Minibinder variants against a YgiT-type zinc finger protein

The target is a bacterial YgiT-type zinc finger domain-containing protein.

Target sequence: MMKYDPCEYCDGQVKKQNVRVDHWWKSKLVVIENVPVGVCSRCGERYYEADILRRLDRIAQGEVASVRQMKISVADYRRIMAA

Starting minibinder: SFMEELLERNKEVALEAIEEALKRLNIPYESIEVKKEKIKPDKVSIRFVVKKKDGEPIRFVLVFSPEGNLIAATKPEGKEFIKELVAIVEKRLQ

Modelled complex:
């Protein structure tokens, strides 16, 4: 297990977890699952190793074996249900 | 000490890279502040806050190895910023 320092913001324990990253690239959203990041158990701050950040960019540019598609709902806060 | 000198060099590189990244992304800002510095035997971490002219501040952490390489970062809001910043920092540290 990679050892993390306490969270820089809240001193919570930071543990390596596989997370979903909603990665924006050139105004497009690419959802990348199972990304290993350090996550603060107290505040949720995410710590990315530099090589992971570079891999996210490469994946968003198409350097991945396969991609599945999903539908995403988009809502406008100003159009909250009036009733 | 060696680690203190590493901190100061990498802090200066980071501050310049932050300014460059903000310019490349056309993000107008009022200030770039170093909020905290931490030196440990195995890493140096620096916490930054960018006060934008419009909108919420951008806050993030950069972590450097004793060899002087960028090894980790937090991913702040404004997603493109951290990608641009990391690329500039790594190039300048070569």
């Amino acid at each position: 297990m990679m050892k993390y320092d306490p969270c820089e913001y809240c001193d919570g324990q930071v543990k390596k977890q596989n997370v979903r990253v909603d990665h924006w690239w050139k105004s497009k959203l690419v959802v990348i699952e199972n990304v290993p990041v350090g996550v603060c158990s107290r505040c949720g701050e995410r710590y990315y190793e530099a090589d992971i950040l570079r891999r996210l960019d490469r994946i968003a540019q198409g350097e991945v074996a396969s991609v599945r598609q999903m539908k995403i709902s988009v809502a406008d806060y100003r159009r909250i249900m009036a009733a | 000490s060696f680690m203190e000198e590493l901190l100061e060099r990498n802090k200066e590189v980071a501050l310049e890279a932050i300014e460059e990244a903000l310019k490349r992304l056309n993000i107008p800002y009022e200030s770039i502040e170093v909020k905290k510095e931490k030196i440990k035997p195995d890493k140096v971490s620096i916490r930054f806050v960018v006060k934008k002219k419009d909108g919420e501040p951008i806050r993030f952490v950069l972590v450097f190895s004793p060899e002087g390489n960028l090894i980790a970062a937090t991913k702040p809001e404004g997603k493109e910023f951290i990608k641009e910043l990391v690329a500039i920092v790594e190039k300048r540290l070569q």

All structures and effects on binding described here are computed, not measured.

1. Q: How does the binder mutant Arg47Leu compare with the starting design in affinity? A: It is predicted to outperform it and becomes the template, the best design so far, on which further changes are made. On strand 2, Arg47 lies against target Tyr9 and hydrogen-bonds to the backbone of target Glu8. Leucine keeps only the ring contact, but binder Lys36 gains a salt bridge to Glu8 and binder Arg59 a hydrogen bond to Tyr9, which may more than compensate.

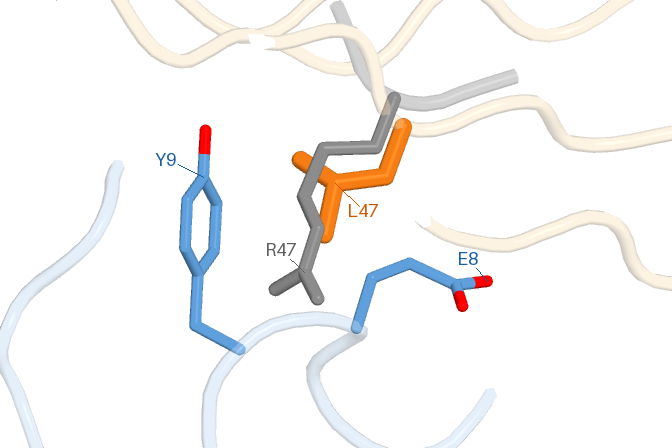
Arg47Leu beside target Glu8 and Tyr9, with the old side chain gray, the new one orange and target residues blue. Each close-up shows one of several predicted models, with close polar atoms joined by dashes; only those that persist from model to model count as bonds in the text.

2. Q: Is Lys43Asp with Glu90Tyr a better binder, a worse one, or equivalent? A: A far worse binder, by prediction. In the template, Lys43 on strand 2 hydrogen-bonds to the backbone of target Lys3, and Glu90 on helix 2 pairs with target Arg54. The mutant cannot be placed reliably. Losing that charge pair and putting an acid near target Asp5 are both plausible causes.

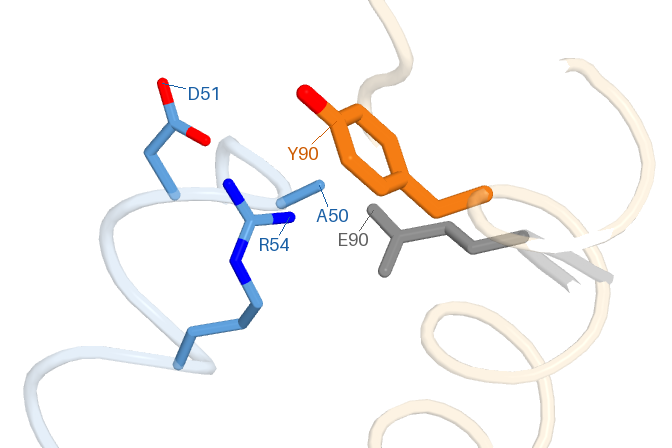
Glu90Tyr with target Ala50, Asp51 and Arg54.

3. Q: Should Lys38Met with Lys43Gln be avoided? A: Yes, predicted binding drops sharply. Lys38 on strand 1 forms a salt bridge with target Glu8, while Lys43 reaches the backbone of target Lys3. The mutant's own contacts are uncertain, but removing two positive charges probably weakens attraction to this acidic loop.

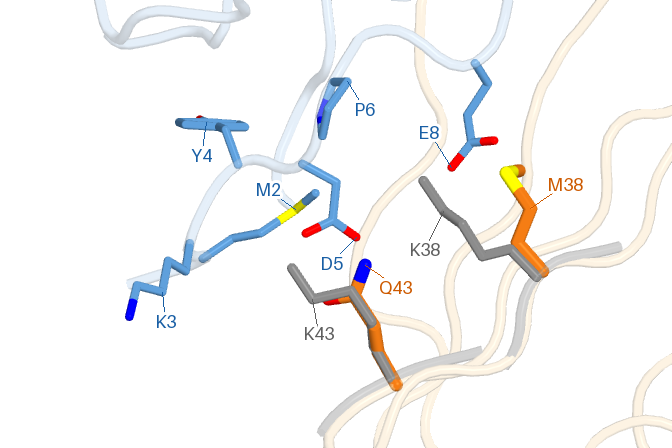
Lys38Met and Lys43Gln laid onto the template's pose, near target Lys3, Asp5 and Glu8.

4. Q: What happens to binding if Glu80Asp is introduced? A: Predicted binding stays put, and the template is kept. Glu80 on helix 2 has no consistent partner, and the shorter aspartate only grazes target Trp24, so little is gained or lost.

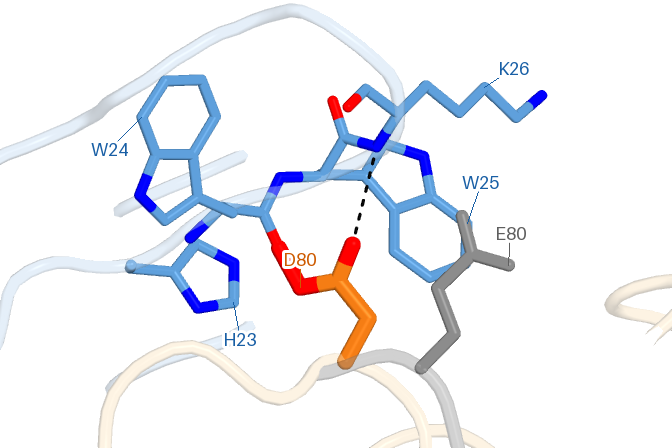
Glu80Asp near target His23 and Trp24.

5. Q: How does Leu47Arg with Lys83Ile compare with the template? A: It outperforms the template in predicted affinity and replaces it. Arg47 recovers its bond to the backbone of target Glu8, and the contacts gained in mutant 1 disappear. On helix 2, Lys83 rests against target Asp57, whereas isoleucine also reaches target Leu53. This mutant differs from the start only by Lys83Ile, so that change earns the credit, probably through added nonpolar contact.

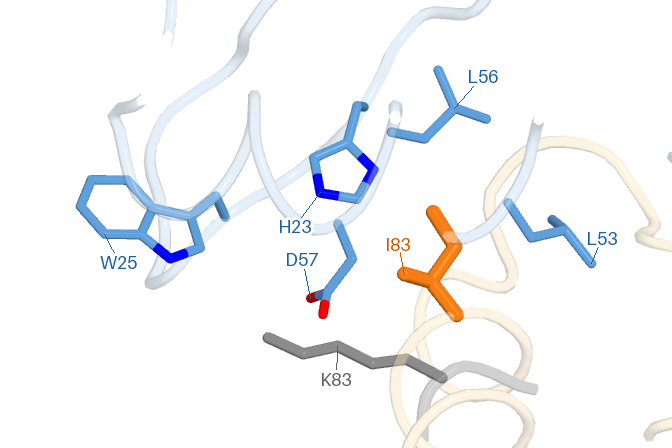
Lys83Ile with target His23, Leu53, Leu56 and Asp57.

6. Q: Evaluate Lys38Asn, Val61Ile and Glu80Asp together: better, worse or equivalent? A: Equivalent in the prediction, so the template stays. Asn38 gives up the salt bridge to target Glu8. Ile61 on strand 3 covers target Glu8 and Tyr9 as valine does, and Asp80 holds target Trp24 as Glu80 now does. The Lys38 bridge thus appears dispensable here.

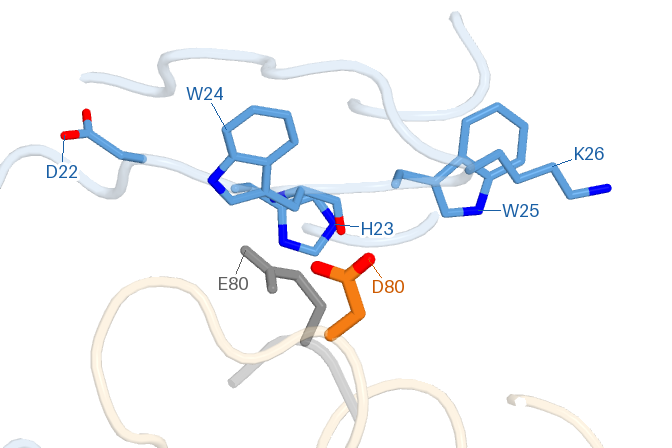
Glu80Asp with target Asp22, His23 and Trp24.

7. Q: Should Leu70Ile with Lys79Ile be avoided? A: No, it greatly boosts predicted binding and becomes the template. On helix 2, Lys79 has no lasting contact, while isoleucine settles against target Val21 and Tyr48, a surface suited to a nonpolar side chain. The binder also shifts. On strand 4, Ile70 takes over the backbone hydrogen bond to target Ala50 from binder Ile71, which now lies against target Tyr47 and Glu49. Both the new packing and the realigned strand may contribute.

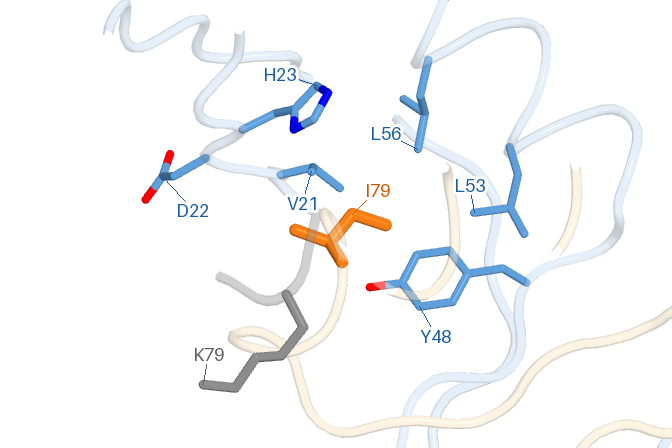
Lys79Ile with target Val21, His23, Tyr48 and Leu53.

8. Q: What happens to binding with Lys43His and Ile71Tyr? A: Predicted binding decreases. His43 makes a hydrogen bond to target Asp5 in place of a salt bridge. Tyr71 keeps target Tyr47 and Glu49 and adds Met2 and Tyr4, but binder Lys40 loses its bridge to target Glu8. Weaker charge pairing may outweigh the ring's wider reach.

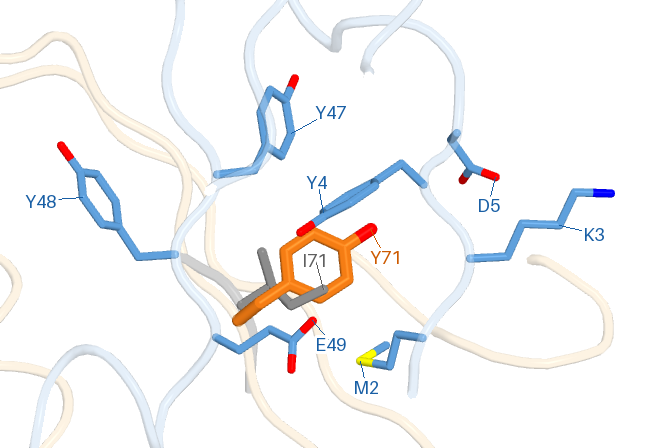
Ile71Tyr among target Met2, Tyr4, Tyr47 and Glu49.

9. Q: How does the mutant with Ile70Leu, Pro76Glu and Ile83Asn compare with the template? A: Its predicted affinity falls far short. The binder shifts, and the backbone bond to target Ala50 returns from position 70 to 71. On helix 2, Glu76 loses proline's contact with target Arg46, while polar Asn83 leaves target Leu53 and Asp57 and bonds to the backbone of Trp24. Any of these could be costly.

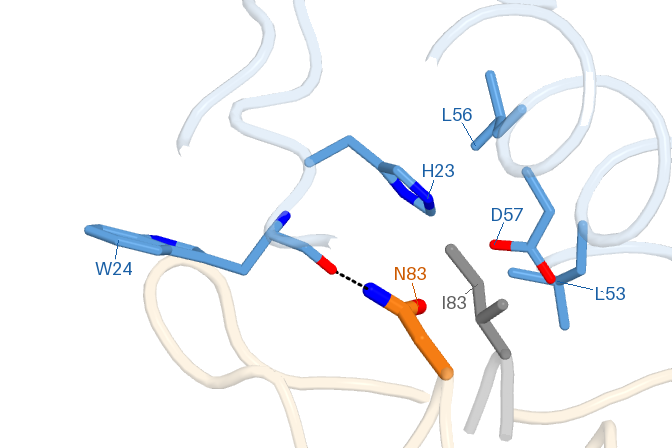
Ile83Asn with target His23, Trp24, Leu53 and Asp57.

10. Q: Is Val63Ile with Ile83Gly better, worse or equivalent? A: Equivalent as computed, and neither change is kept. On strand 3, Val63 only brushes target Glu8, whereas isoleucine meets target Tyr47. Gly83 loses nearly all contact with target His23, Leu53 and Asp57. Either gains elsewhere offset this, or the Ile83 side chain matters less in this template.

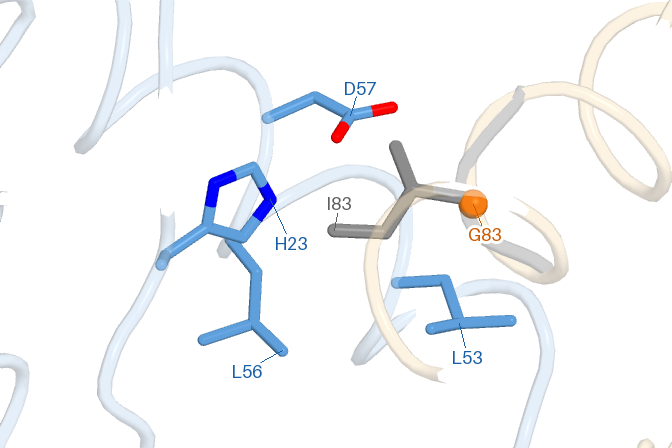
Ile83Gly with target His23, Leu53, Leu56 and Asp57.

11. Q: Should the combination of Glu16Lys, Ile71Met and Glu80Asp be avoided? A: No, it improves predicted binding, and all three enter the template. Flexible Met71 keeps target Tyr47 and Glu49 and adds Met2, Tyr4 and Tyr48. Asp80 adds a hydrogen bond to target His23, while position 16 on helix 1 has no regular contact before or after. Methionine seems the likeliest contributor, since Glu80Asp is neutral in an earlier template, but it is not tested alone.

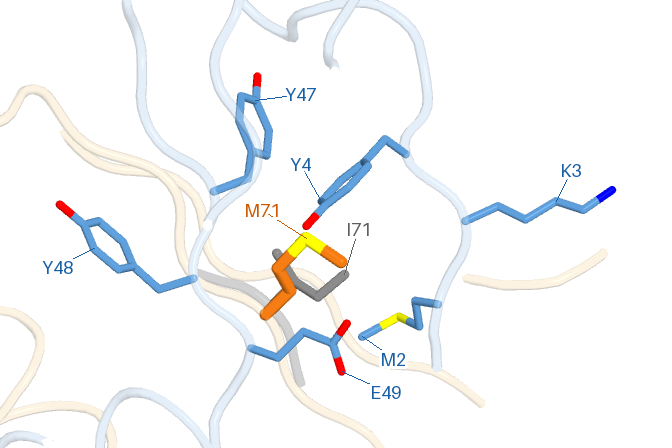
Ile71Met among target Met2, Tyr4, Tyr47, Tyr48 and Glu49.

12. Q: What happens to binding when Ala73Thr and Ile83Pro are introduced? A: Modelled binding decreases steeply. On strand 4, Thr73 keeps alanine's contact with target Tyr47 and bonds to target Glu45, which trades binder Arg59 for Lys75 as its salt-bridge partner. Pro83 touches target Leu53 instead of His23, Leu56 and Asp57. Proline lacks an amide hydrogen and may distort helix 2.

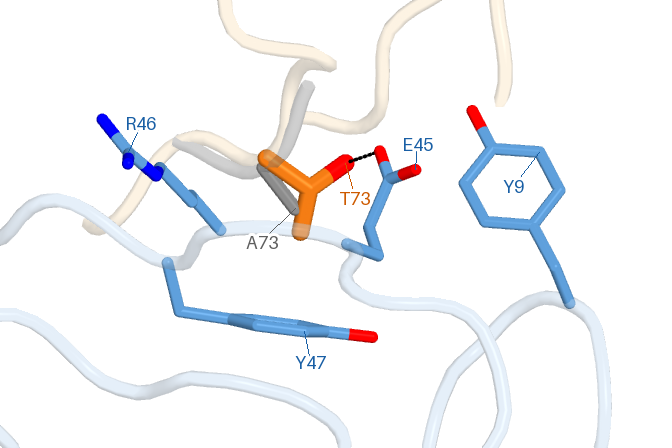
Ala73Thr with target Tyr9, Glu45 and Tyr47.

13. Q: How does Ala73Ser with Asp80Leu compare with the template? A: It falls short in predicted affinity. Leu80 still touches target His23 but cannot make aspartate's hydrogen bonds to that residue and the Trp24 backbone. Ser73 adds contact with target Glu45, while binder Arg59 loses its bonds to target Glu45 and Tyr9. Lost polar pairing at either site could explain the decline.

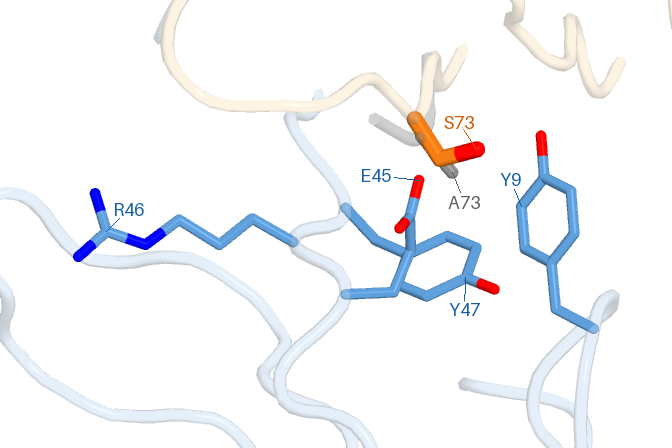
Ala73Ser with target Tyr9, Glu45 and Tyr47.

14. Q: Evaluate Ile70His with Lys75Arg: better, worse or equivalent? A: Equivalent by prediction, leaving the template unchanged. His70 keeps the bond to target Ala50, as suits a contact made through the backbone. In the loop, Lys75 only skims target Glu45, whereas arginine forms a salt bridge with it and bonds to the backbone of target Cys43. These extra contacts bring no evident benefit.

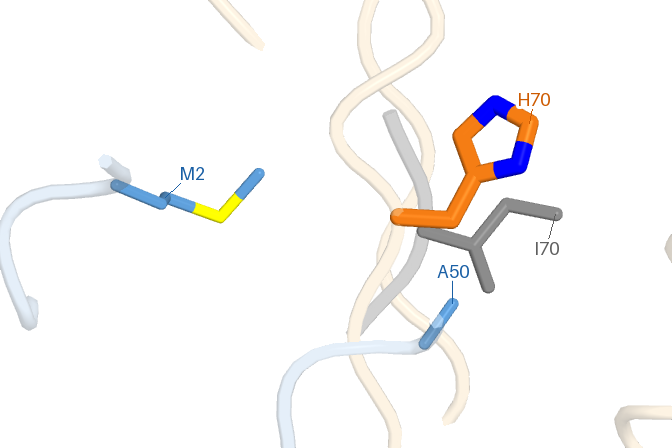
Ile70His with target Met2 and Ala50.

15. Q: Should Lys40Tyr with Met71Ile be avoided? A: Yes, computed binding drops greatly. On strand 1, Tyr40 exchanges salt bridges to target Asp5 and Glu8 for a hydrogen bond to Glu8. Ile71 no longer reaches target Met2, Tyr4 or Tyr48. Charge pairing and packing both diminish, and their shares cannot be separated.

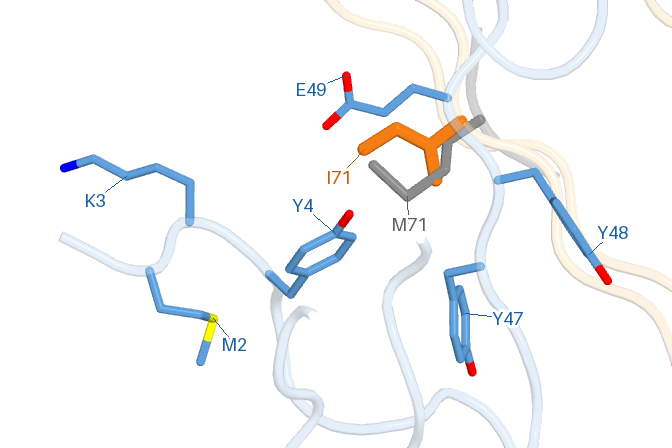
Met71Ile among target Met2, Tyr4, Tyr47 and Tyr48.

16. Q: What happens to binding with Ala73Tyr, Pro76Asp and Ile83Thr? A: It is predicted to decrease sharply. Bulky Tyr73 extends to target Glu8, and binder Arg59 loses target Tyr9 and Glu45, perhaps through crowding. Asp76 gives up target Arg46, and Thr83 keeps target Asp57 but loses His23 and Leu56. No single change can be blamed.

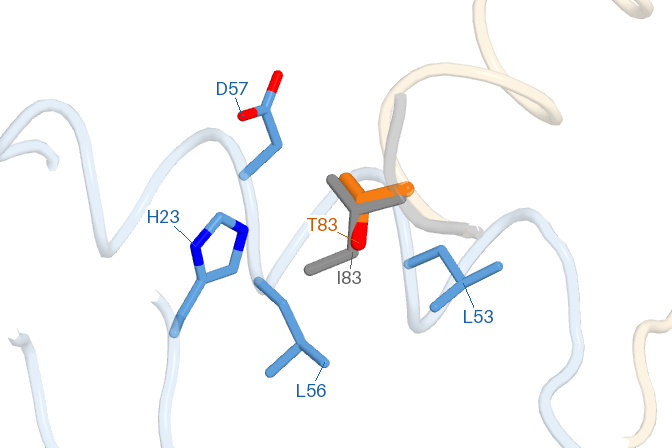
Ile83Thr with target His23, Leu56 and Asp57.

The best design is mutant 11, predicted to bind far better than the start. It carries Glu16Lys, Leu70Ile, Ile71Met, Lys79Ile, Glu80Asp and Lys83Ile.

Final sequence: SFMEELLERNKEVALKAIEEALKRLNIPYESIEVKKEKIKPDKVSIRFVVKKKDGEPIRFVLVFSPEGNIMAATKPEGIDFIIELVAIVEKRLQ

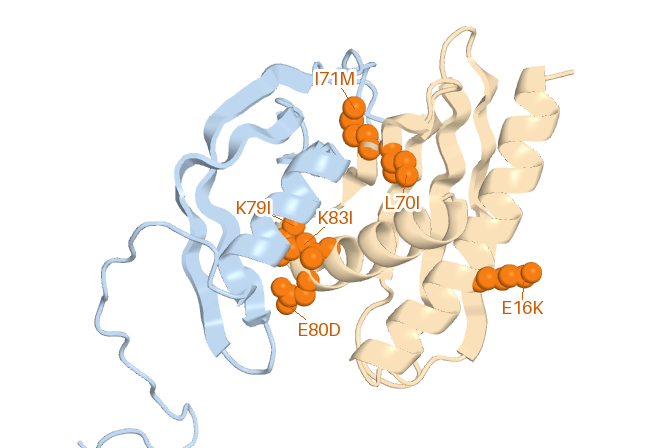
The final complex, with the target pale blue, the binder pale orange and side chains that differ from the start as orange spheres.

The predictions favor a binder whose strand 4 pairs, through the backbone of positions 70, 72 and 74, with target Ala50, Tyr48 and Arg46. Around it they favor nonpolar side chains: flexible Met71 toward target Met2 and the nearby tyrosines, Ile79 against target Val21 and Tyr48, and Ile83 against the target helix, although glycine there is tolerated alongside Val63Ile.

They also favor matching polar groups: binder Lys40 and Lys43 at the target's acidic Asp5 and Glu8 loop, Arg59 at target Glu45, an acid at position 80 for target His23 and Trp24, and Glu90 opposite target Arg54. The changes to avoid, all inferred from combined mutants, are removing the charge at 40 or 43, enlarging Ala73, making Pro76 acidic, putting leucine at 80, and placing proline, asparagine or threonine at 83.